A lysine on one of the target's helices stands out at this site, with a cluster of nanobody side chains gathered around it. The target is a bacterial DUF3303 domain-containing protein, or possibly one domain of it, and the binder is a 115-residue nanobody (VHH).

Target sequence: MGLVVAPVLKGMEEEWKNWILKMKGEKKKDWDELNKRYSLTRHDVWAVETPNGLMAVVLHEGPGAESFMHDVAVSDHPIDILMKENIEKCHGMDMNAPPSGPMPEKLI

Starting nanobody: QVQLQESGGGLVQAGGSLRLSCAVSGITVSTTSMYWYRQAPGKQRELVAIISKKGYLDYADSAKGRFTISRDNTKNTVYLQMDNLKPEDTAVYYCNAFVKGSQYWGQGTQVTVSS

The predicted pose of the binder on its target:
């Protein structure tokens, strides 16, 4: 299981949501194939409004969940490239850099 | 120093075509993800088209089938071909690059589509 919690940069909220909705709609086949390629049985995306801005909460489950963020970072698959560009632009992340902070700790 | 300069906007009648250009310096368009955005009066800036650093293309639903993003690596220039223009396409169009956590924007070019 992998949990990702990342702020959405100010001014990128609508672009971030539109990308996610595109994966739910017209790119649904690409989304499902991505989850199959990475052996994800669950790939949920939540939008959480907070006093400090919009937060994305992403849950990965399945045999590939623990390594997914690393594996997708090195992928050249077309939809993976477009997804990484959205993540980097909307969250201000570098997918090929070490994490900027500790990973979420699972307590129970 | 990264600079982006748009050109090619203007007044066009509905059903017409325009080709926007974005001249880029300070970065290489062939290895940089490049974007076209637009902003209509009173609205938020919206994404129109992407050409990824690997050359893959994507478009907003409103642009599919009518707009084509491309690049000319020898001129370090990105284009937006806009066909079958509609009054709702009226906006300022911006070229954008995202490089190492920083966004770079052009000054914008006005596109006005009359009925």
């Amino acid at each position: 299981m992998g949990l990702v919690v990342a702020p959405v940069l100010k001014g990128m909220e609508e672009e971030w949501k539109n990308w996610i909705l595109k994966m739910k709609g017209e790119k649904k086949k690409d989304w499902d194939e991505l989850n199959k390629r990475y052996s994800l049985t669950r790939h949920d995306v939540w939008a959480v409004e907070t006093p400090n801005g919009l937060m994305a909460v992403v849950l990965h489950e399945g045999p590939g969940a623990e390594s997914f963020m690393h594996d997708v970072a090195v992928s050249d698959h077309p939809i993976d490239i477009l997804m990484k560009e959205n993540i980097e632009k909307c969250h201000g992340m570098d997918m090929n850099a070490p994490p900027s902070g500790p990973m979420p700790e699972k307590l129970i | 120093q990264v600079q982006l300069q748009e050109s090619g906007g203007g007044l066009v009648q509905a059903g017409g075509s325009l080709r926007l250009s974005c001249a880029v310096s300070g970065i290489t368009v062939s290895t940089t993800s490049m974007y076209w955005y637009r902003q209509a009066p009173g609205k938020q800036r919206e994404l129109v088209a992407i050409i990824s650093k690997k050359g893959y293309l994507d478009y907003a639903d409103s642009a599919k089938g009518r707009f084509t993003i491309s690049r000319d690596n020898t001129k370090n220039t990105v284009y937006l071909q806009m066909d079958n223009l509609k009054p709702e396409d009226t906006a300022v169009y911006y070229c954008n690059a995202f490089v190492k956590g920083s966004q770079y924007w052009g000054q914008g070019t006005q596109v006005t589509v009359s009925s």

Every structure here is a model, and every statement about binding is a prediction drawn from the modeled interface, with nothing measured. Positions are counted sequentially along each chain, not by an antibody numbering scheme.

The lysine is target K89, and at the start it meets binder Y35, Y37, N96, F98 and Q103. Nearby, the binder's CDR1 and CDR2 loops reach target E85. CDR2 also covers target P78, I81 and L82 and extends to a charged patch formed by K22, E26 and K27. Each mutant is built from, and compared with, the parent sequence, meaning the best design up to that point.

## Mutant 1: position 58

With D to N at position 58, the nanobody is predicted to rank below the parent sequence as a binder. In CDR2, D58 forms salt bridges with target K22 and K27 and rests against L82, although it also lies near the like charge of E26. The N58 mutant cannot be placed reliably on the target.

Asparagine keeps the size of aspartate but drops its charge, so attraction to the lysines probably outweighs repulsion from E26. D58 stays.

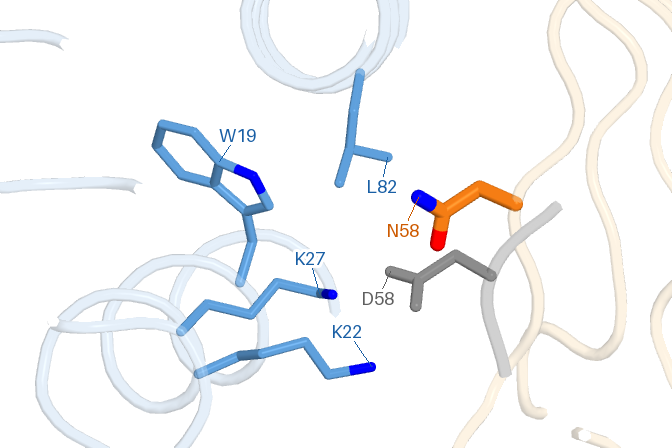
D to N at binder position 58, with the old side chain in gray, the new one in orange, and target W19, K22, K27 and L82 in blue. Each close-up shows one of several predicted models, with close polar atoms joined by dashes; the discussion ignores those that don't recur across predictions.

## Mutant 2: position 101

As a result of G to L at position 101, predicted affinity increases. G101, in CDR3, has no side chain and makes no lasting contact with the target. L101 lies against target E88 and the adjoining loop residues G92, M93 and D94.

The gain plausibly comes from covering unused surface, since even charged residues have carbon atoms for a leucine to lean on. L101 joins the parent sequence.

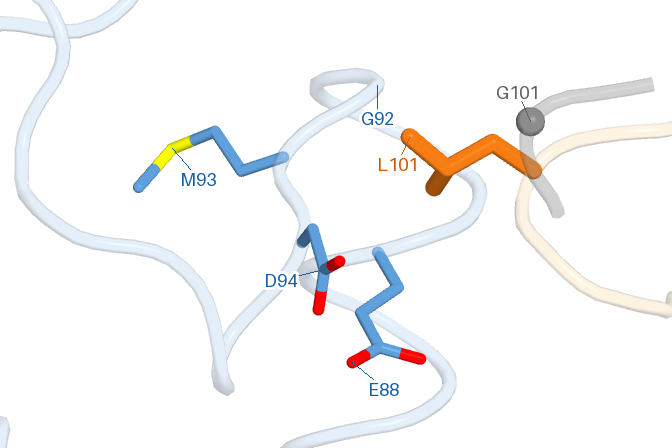
G to L at binder position 101, with target E88, G92, M93 and D94.

## Mutant 3: position 33

For S to A at position 33, the predicted binding outlook is strongly positive. S33, in CDR1, hydrogen-bonds to target E85, whereas A33 only grazes that residue.

The contacts do not explain so large a gain. One possibility is that the serine's bond fails to repay the cost of stripping water from its hydroxyl. A33 is carried forward.

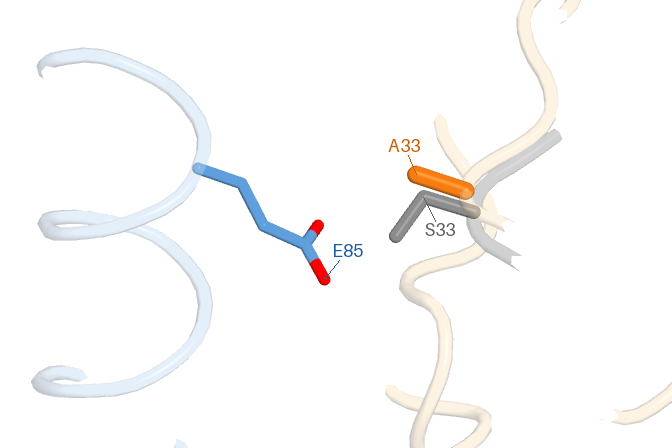
S to A at binder position 33, beside target E85.

## Mutant 4: positions 56, 101 and 103

With Y to F at position 56, L to K at position 101 and Q to D at position 103, the nanobody is expected to bind far less well than the parent sequence. In the parent, CDR2's Y56 covers target P78, I81 and L82, while in CDR3, L101 meets E88, G92 and M93, and Q103 leans on K89. Modeling finds no dependable arrangement for the mutant complex.

The changes remove a hydroxyl and introduce charges where neutral side chains lay against the target. Any of them could be responsible, and none is kept.

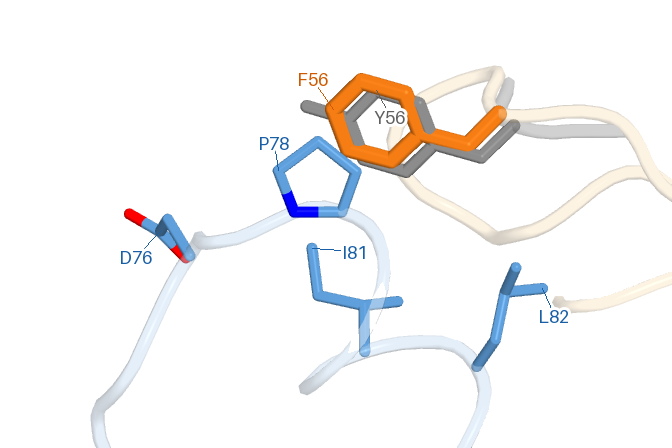
Y to F at binder position 56, with target D76, P78, I81 and L82.

## Mutant 5: position 101

As a result of L to S at position 101, predicted affinity falls sharply. Where L101 fits against target E88, G92 and M93, S101 merely brushes G92, M93 and D94. Binder A33 settles closer to target E85 and binder Y37 closer to K89, apparently without making up the loss.

A small polar side chain seems unable to cover this patch, which agrees with leucine's advantage over glycine. L101 stays.

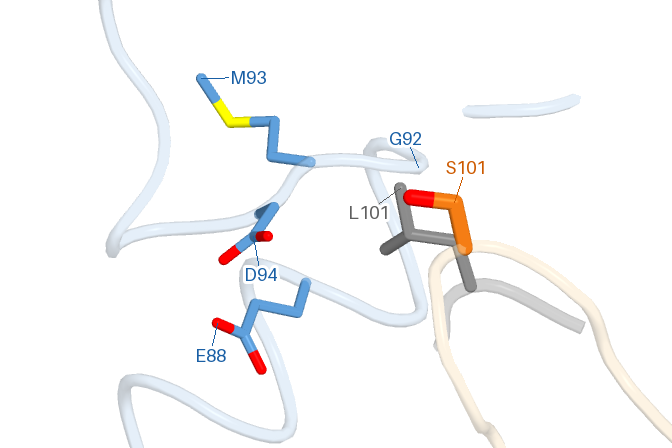
L to S at binder position 101, with target E88, G92, M93 and D94.

## Mutant 6: position 101

For L to V at position 101, the computed binding outlook is negative. Of the leucine's partners, V101 retains only a faint touch on target G92. Around target K89, binder Y37 gains close contact and binder Q103 trades its packing for a hydrogen bond.

Valine is hydrophobic but shorter than leucine, and it branches next to the backbone. The position therefore appears to need reach as well as nonpolar character. The parent keeps L101.

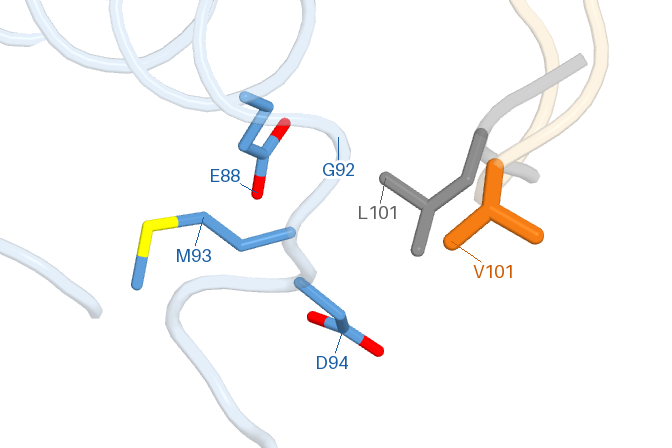
L to V at binder position 101, with target E88, G92, M93 and D94.

## Mutant 7: position 35

With Y to F at position 35, the nanobody likely ranks far below the parent sequence in predicted binding. Y35, in CDR1, lies against target K89, but the F35 mutant yields no trustworthy binding geometry.

Only a hydroxyl is removed, and the parent shows no hydrogen bond from it to the target, so the contacts leave the result unexplained. A wholly nonpolar ring may be a poor neighbor for the charged groups here. The change is dropped.

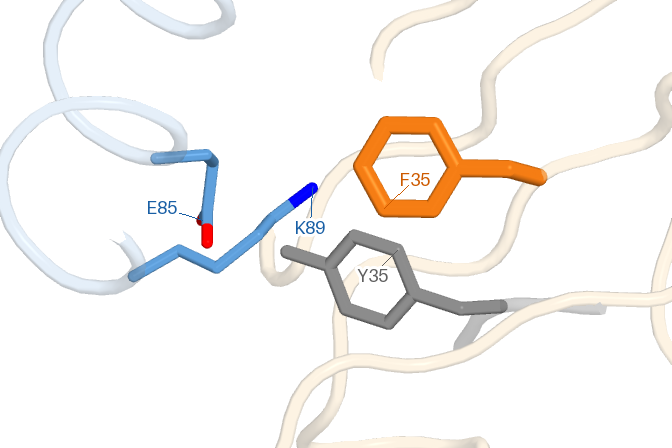
Y to F at binder position 35, with target E85 and K89.

## Mutant 8: position 98

As a result of F to W at position 98, modeled affinity decreases greatly. F98, in CDR3, rests on target E88 and K89, whose side chains offer carbon stems to an aromatic ring. With W98, the binder's placement becomes uncertain.

Tryptophan is also aromatic, but its larger ring system may not fit the space that phenylalanine fills. F98 is retained.

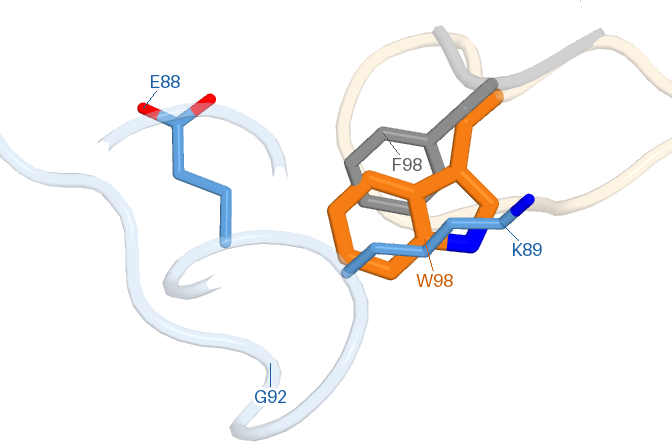
F to W at binder position 98, with the mutant overlaid on the parent's pose near target E88, K89 and G92.

## Mutant 9: position 100

For K to G at position 100, the predicted effect on binding is unfavorable. Neither K100 nor G100 makes persistent contact with the target, so the interface offers no direct explanation.

Glycine may loosen the CDR3 loop that presents F98 and L101, or the lost charge may matter at a distance. K100 stays.

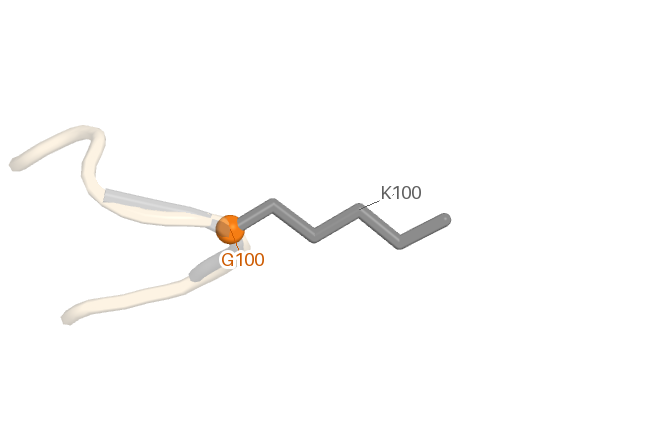
K to G at binder position 100, with no target residue near enough to be drawn.

## Mutant 10: position 57

With L to T at position 57, the nanobody is predicted to fall well below the parent sequence as a binder. Both side chains at this CDR2 position only skim target L82. The differences appear elsewhere: binder L47 loses its packing against target E15, Y56 against L82, and L101 against E88.

Such scattered losses suggest that L57 supports the shape of CDR2, and through it the seating of the whole nanobody. The leucine is kept.

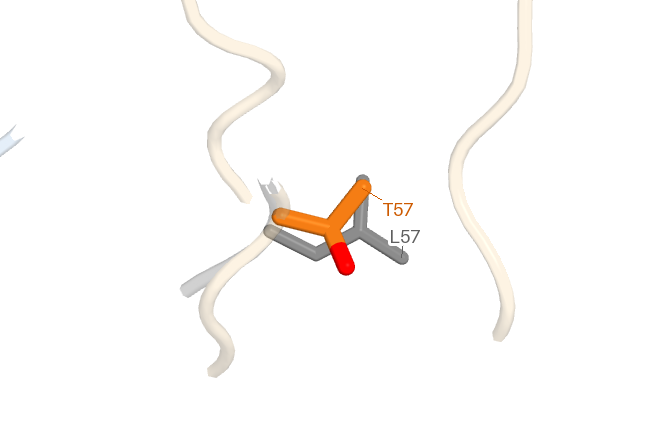
L to T at binder position 57, where no target residue lies close enough to appear.

## Mutant 11: positions 33, 35 and 53

As a result of A to R at position 33, Y to D at position 35 and K to S at position 53, predicted affinity rises. Where A33 hardly reaches target E85, R33 lies along it, forms a salt bridge with it and hydrogen-bonds to N86. D35 replaces the tyrosine's packing against target K89 with a salt bridge. In CDR2, S53 keeps the backbone hydrogen bond that K53 makes to E85 and adds a side-chain bond.

There are apparent costs. R33 sits near the like charge of target K89, D35 sits near that of E15, and binder K54 loses its salt bridge to target D76. Still, a positive and a negative side chain now face the target's oppositely charged E85 and K89, a plausible source of the gain. No single change can claim the credit, and all three enter the parent sequence.

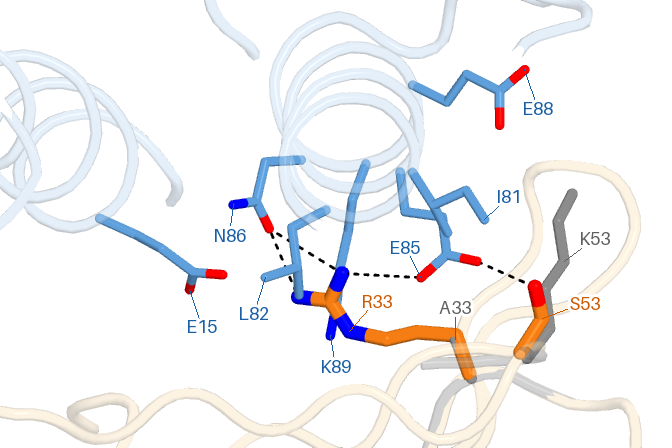
A to R at binder position 33 and K to S at position 53, with target E15, I81, L82, E85, N86, E88 and K89.

## Mutant 12: positions 52, 58 and 98

For S to R at position 52, D to T at position 58 and F to W at position 98, the predicted binding outlook is strongly negative. In the parent, CDR2's S52 lightly touches target I81, L82 and E85, D58 pairs with K22 and K27, and F98 covers E88 and K89. The mutant has no convincing modeled position on the target.

Removing the charge at 58 and enlarging the ring at 98 are each unfavorable in earlier mutants, so the arginine cannot be judged separately. The parent is unchanged.

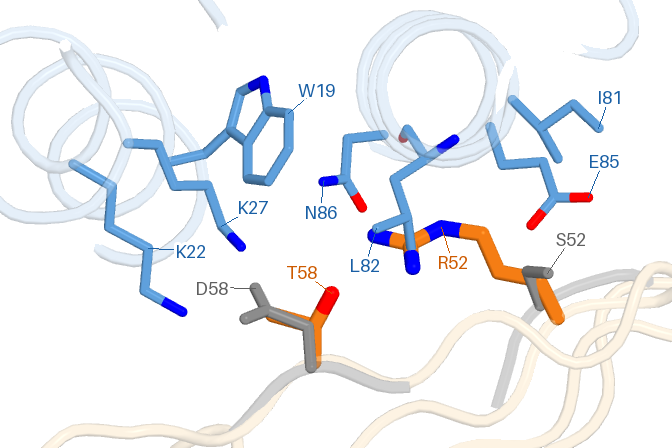
D to T at binder position 58 and S to R at position 52, with the mutant overlaid on the parent's pose near target W19, K22, K27, I81, L82, E85 and N86.

## Mutant 13: position 33

With R to S at position 33, the nanobody is expected to rank far below the parent sequence as a binder. Serine is too short and uncharged to reproduce R33's salt bridge to target E85 together with its bond to N86, and the complex no longer models reliably.

This change isolates the arginine and shows that it matters when D35 and S53 are present. Its charge may also offset D35, which sits near target E15. R33 stays.

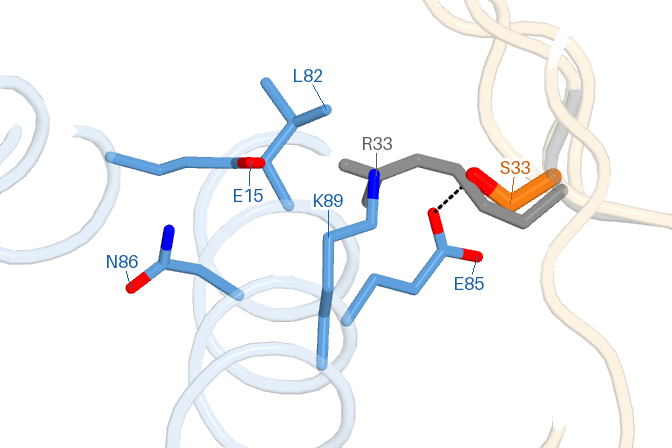
R to S at binder position 33, with target E15, L82, E85, N86 and K89.

## Mutant 14: position 35

As a result of D to Q at position 35, computed affinity drops steeply. The salt bridge from D35 to target K89 gives way to a glancing contact from Q35, and binder N96 loses its own hydrogen bond to that lysine.

Glutamine removes the repulsion from target E15, but this seems a poor trade. With R33 alongside, a short acidic side chain may hold K89 where its other partners can reach it. D35 is retained.

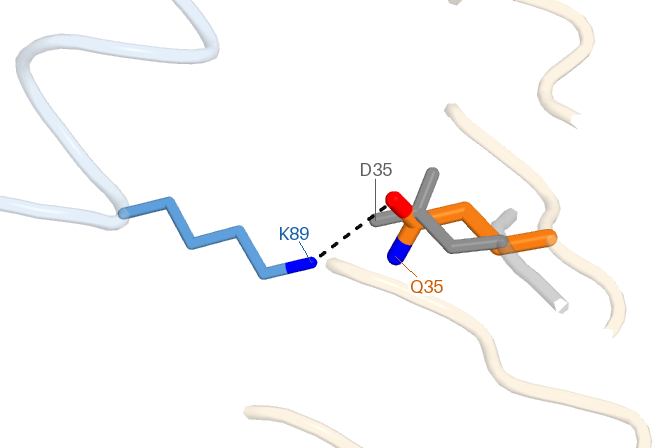
D to Q at binder position 35, beside target K89.

## Mutant 15: position 33

For R to V at position 33, the modeled binding outlook is very unfavorable. Valine can replace neither R33's salt bridge to target E85 nor its hydrogen bond to N86, and no reliable complex emerges.

Both a small polar and a small nonpolar replacement fare badly in this parent, pointing to arginine's length and charge. Alanine's earlier success comes with Y35 and K53 in place, so the preference may depend on those neighbors. The parent keeps R33.

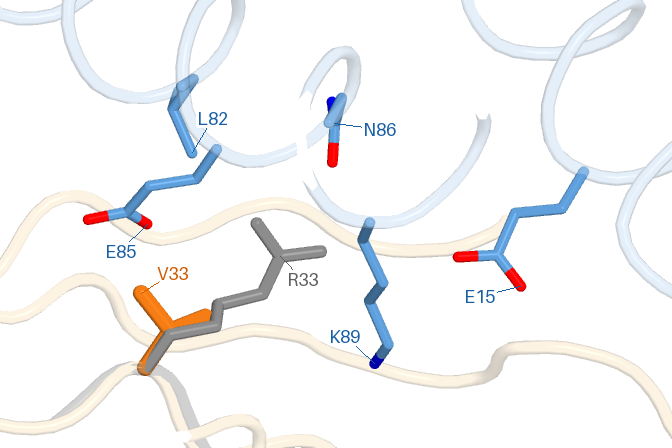
R to V at binder position 33, with the mutant overlaid on the parent's pose near target E15, L82, E85, N86 and K89.

## Mutant 16: position 98

With F to D at position 98, the nanobody is predicted to bind much less well than the parent sequence. The ring's broad contact with target E88 and K89 shrinks to a slight touch between D98 and K89, with no salt bridge. Binder D58 also loses its packing against target L82.

An acid near a lysine is evidently not enough, and neighboring E88 may repel it. Together with the tryptophan result, this suggests that the position suits a ring of phenylalanine's size. F98 stays.

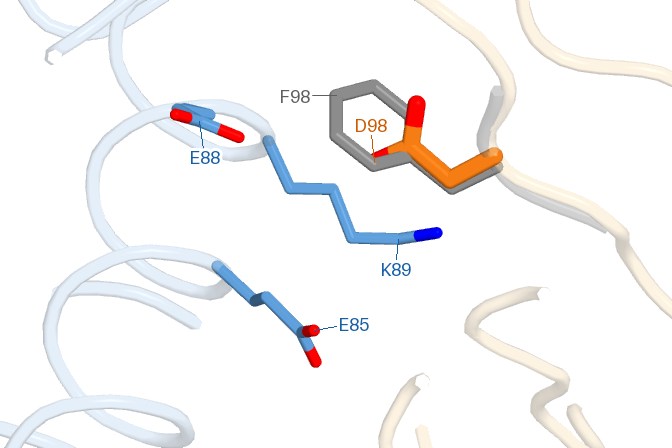
F to D at binder position 98, with target E85, E88 and K89.

## What this target wants from a binder

The best design overall is mutant 11, which differs from the start by R33, D35, S53 and L101. It is predicted to bind far better than the starting nanobody, and its interface is modeled with confidence.

Final nanobody: QVQLQESGGGLVQAGGSLRLSCAVSGITVSTTRMDWYRQAPGKQRELVAIISSKGYLDYADSAKGRFTISRDNTKNTVYLQMDNLKPEDTAVYYCNAFVKLSQYWGQGTQVTVSS

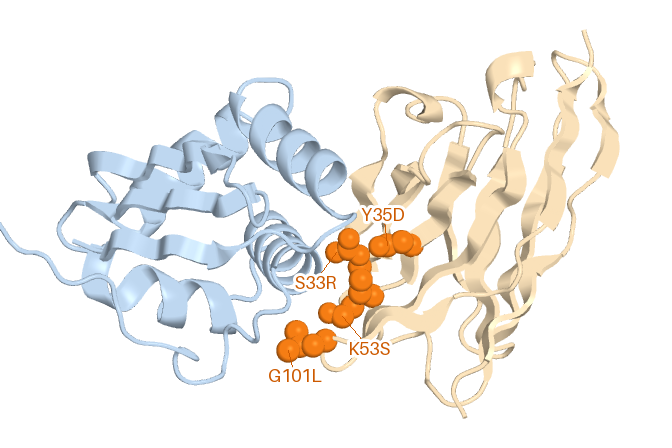
The whole final complex, with the target in pale blue, the binder in pale orange and the side chains that differ from the start as orange spheres.

The predictions favor matched charges at the center of the site: a long, positive binder R33 for target E85 and N86, together with a short, negative binder D35 for K89. Binder S53 also bonds to E85, though its contribution is never isolated. At the other charged patch, they favor an acid at binder position 58, facing target K22 and K27.

In CDR3, they favor nonpolar side chains of the right size, with F98 against target E88 and K89, and L101 reaching E88 and the G92 to D94 loop. Binder Y56 covers target P78, I81 and L82, while Y37, N96 and Q103 surround K89, although none of these is tested alone.

The predictions argue against neutralizing binder R33, D35 or D58, shortening L101, or replacing F98 with a bulkier ring or an acid. They also favor keeping L57 and K100, which appear to matter despite having little or no contact with the target.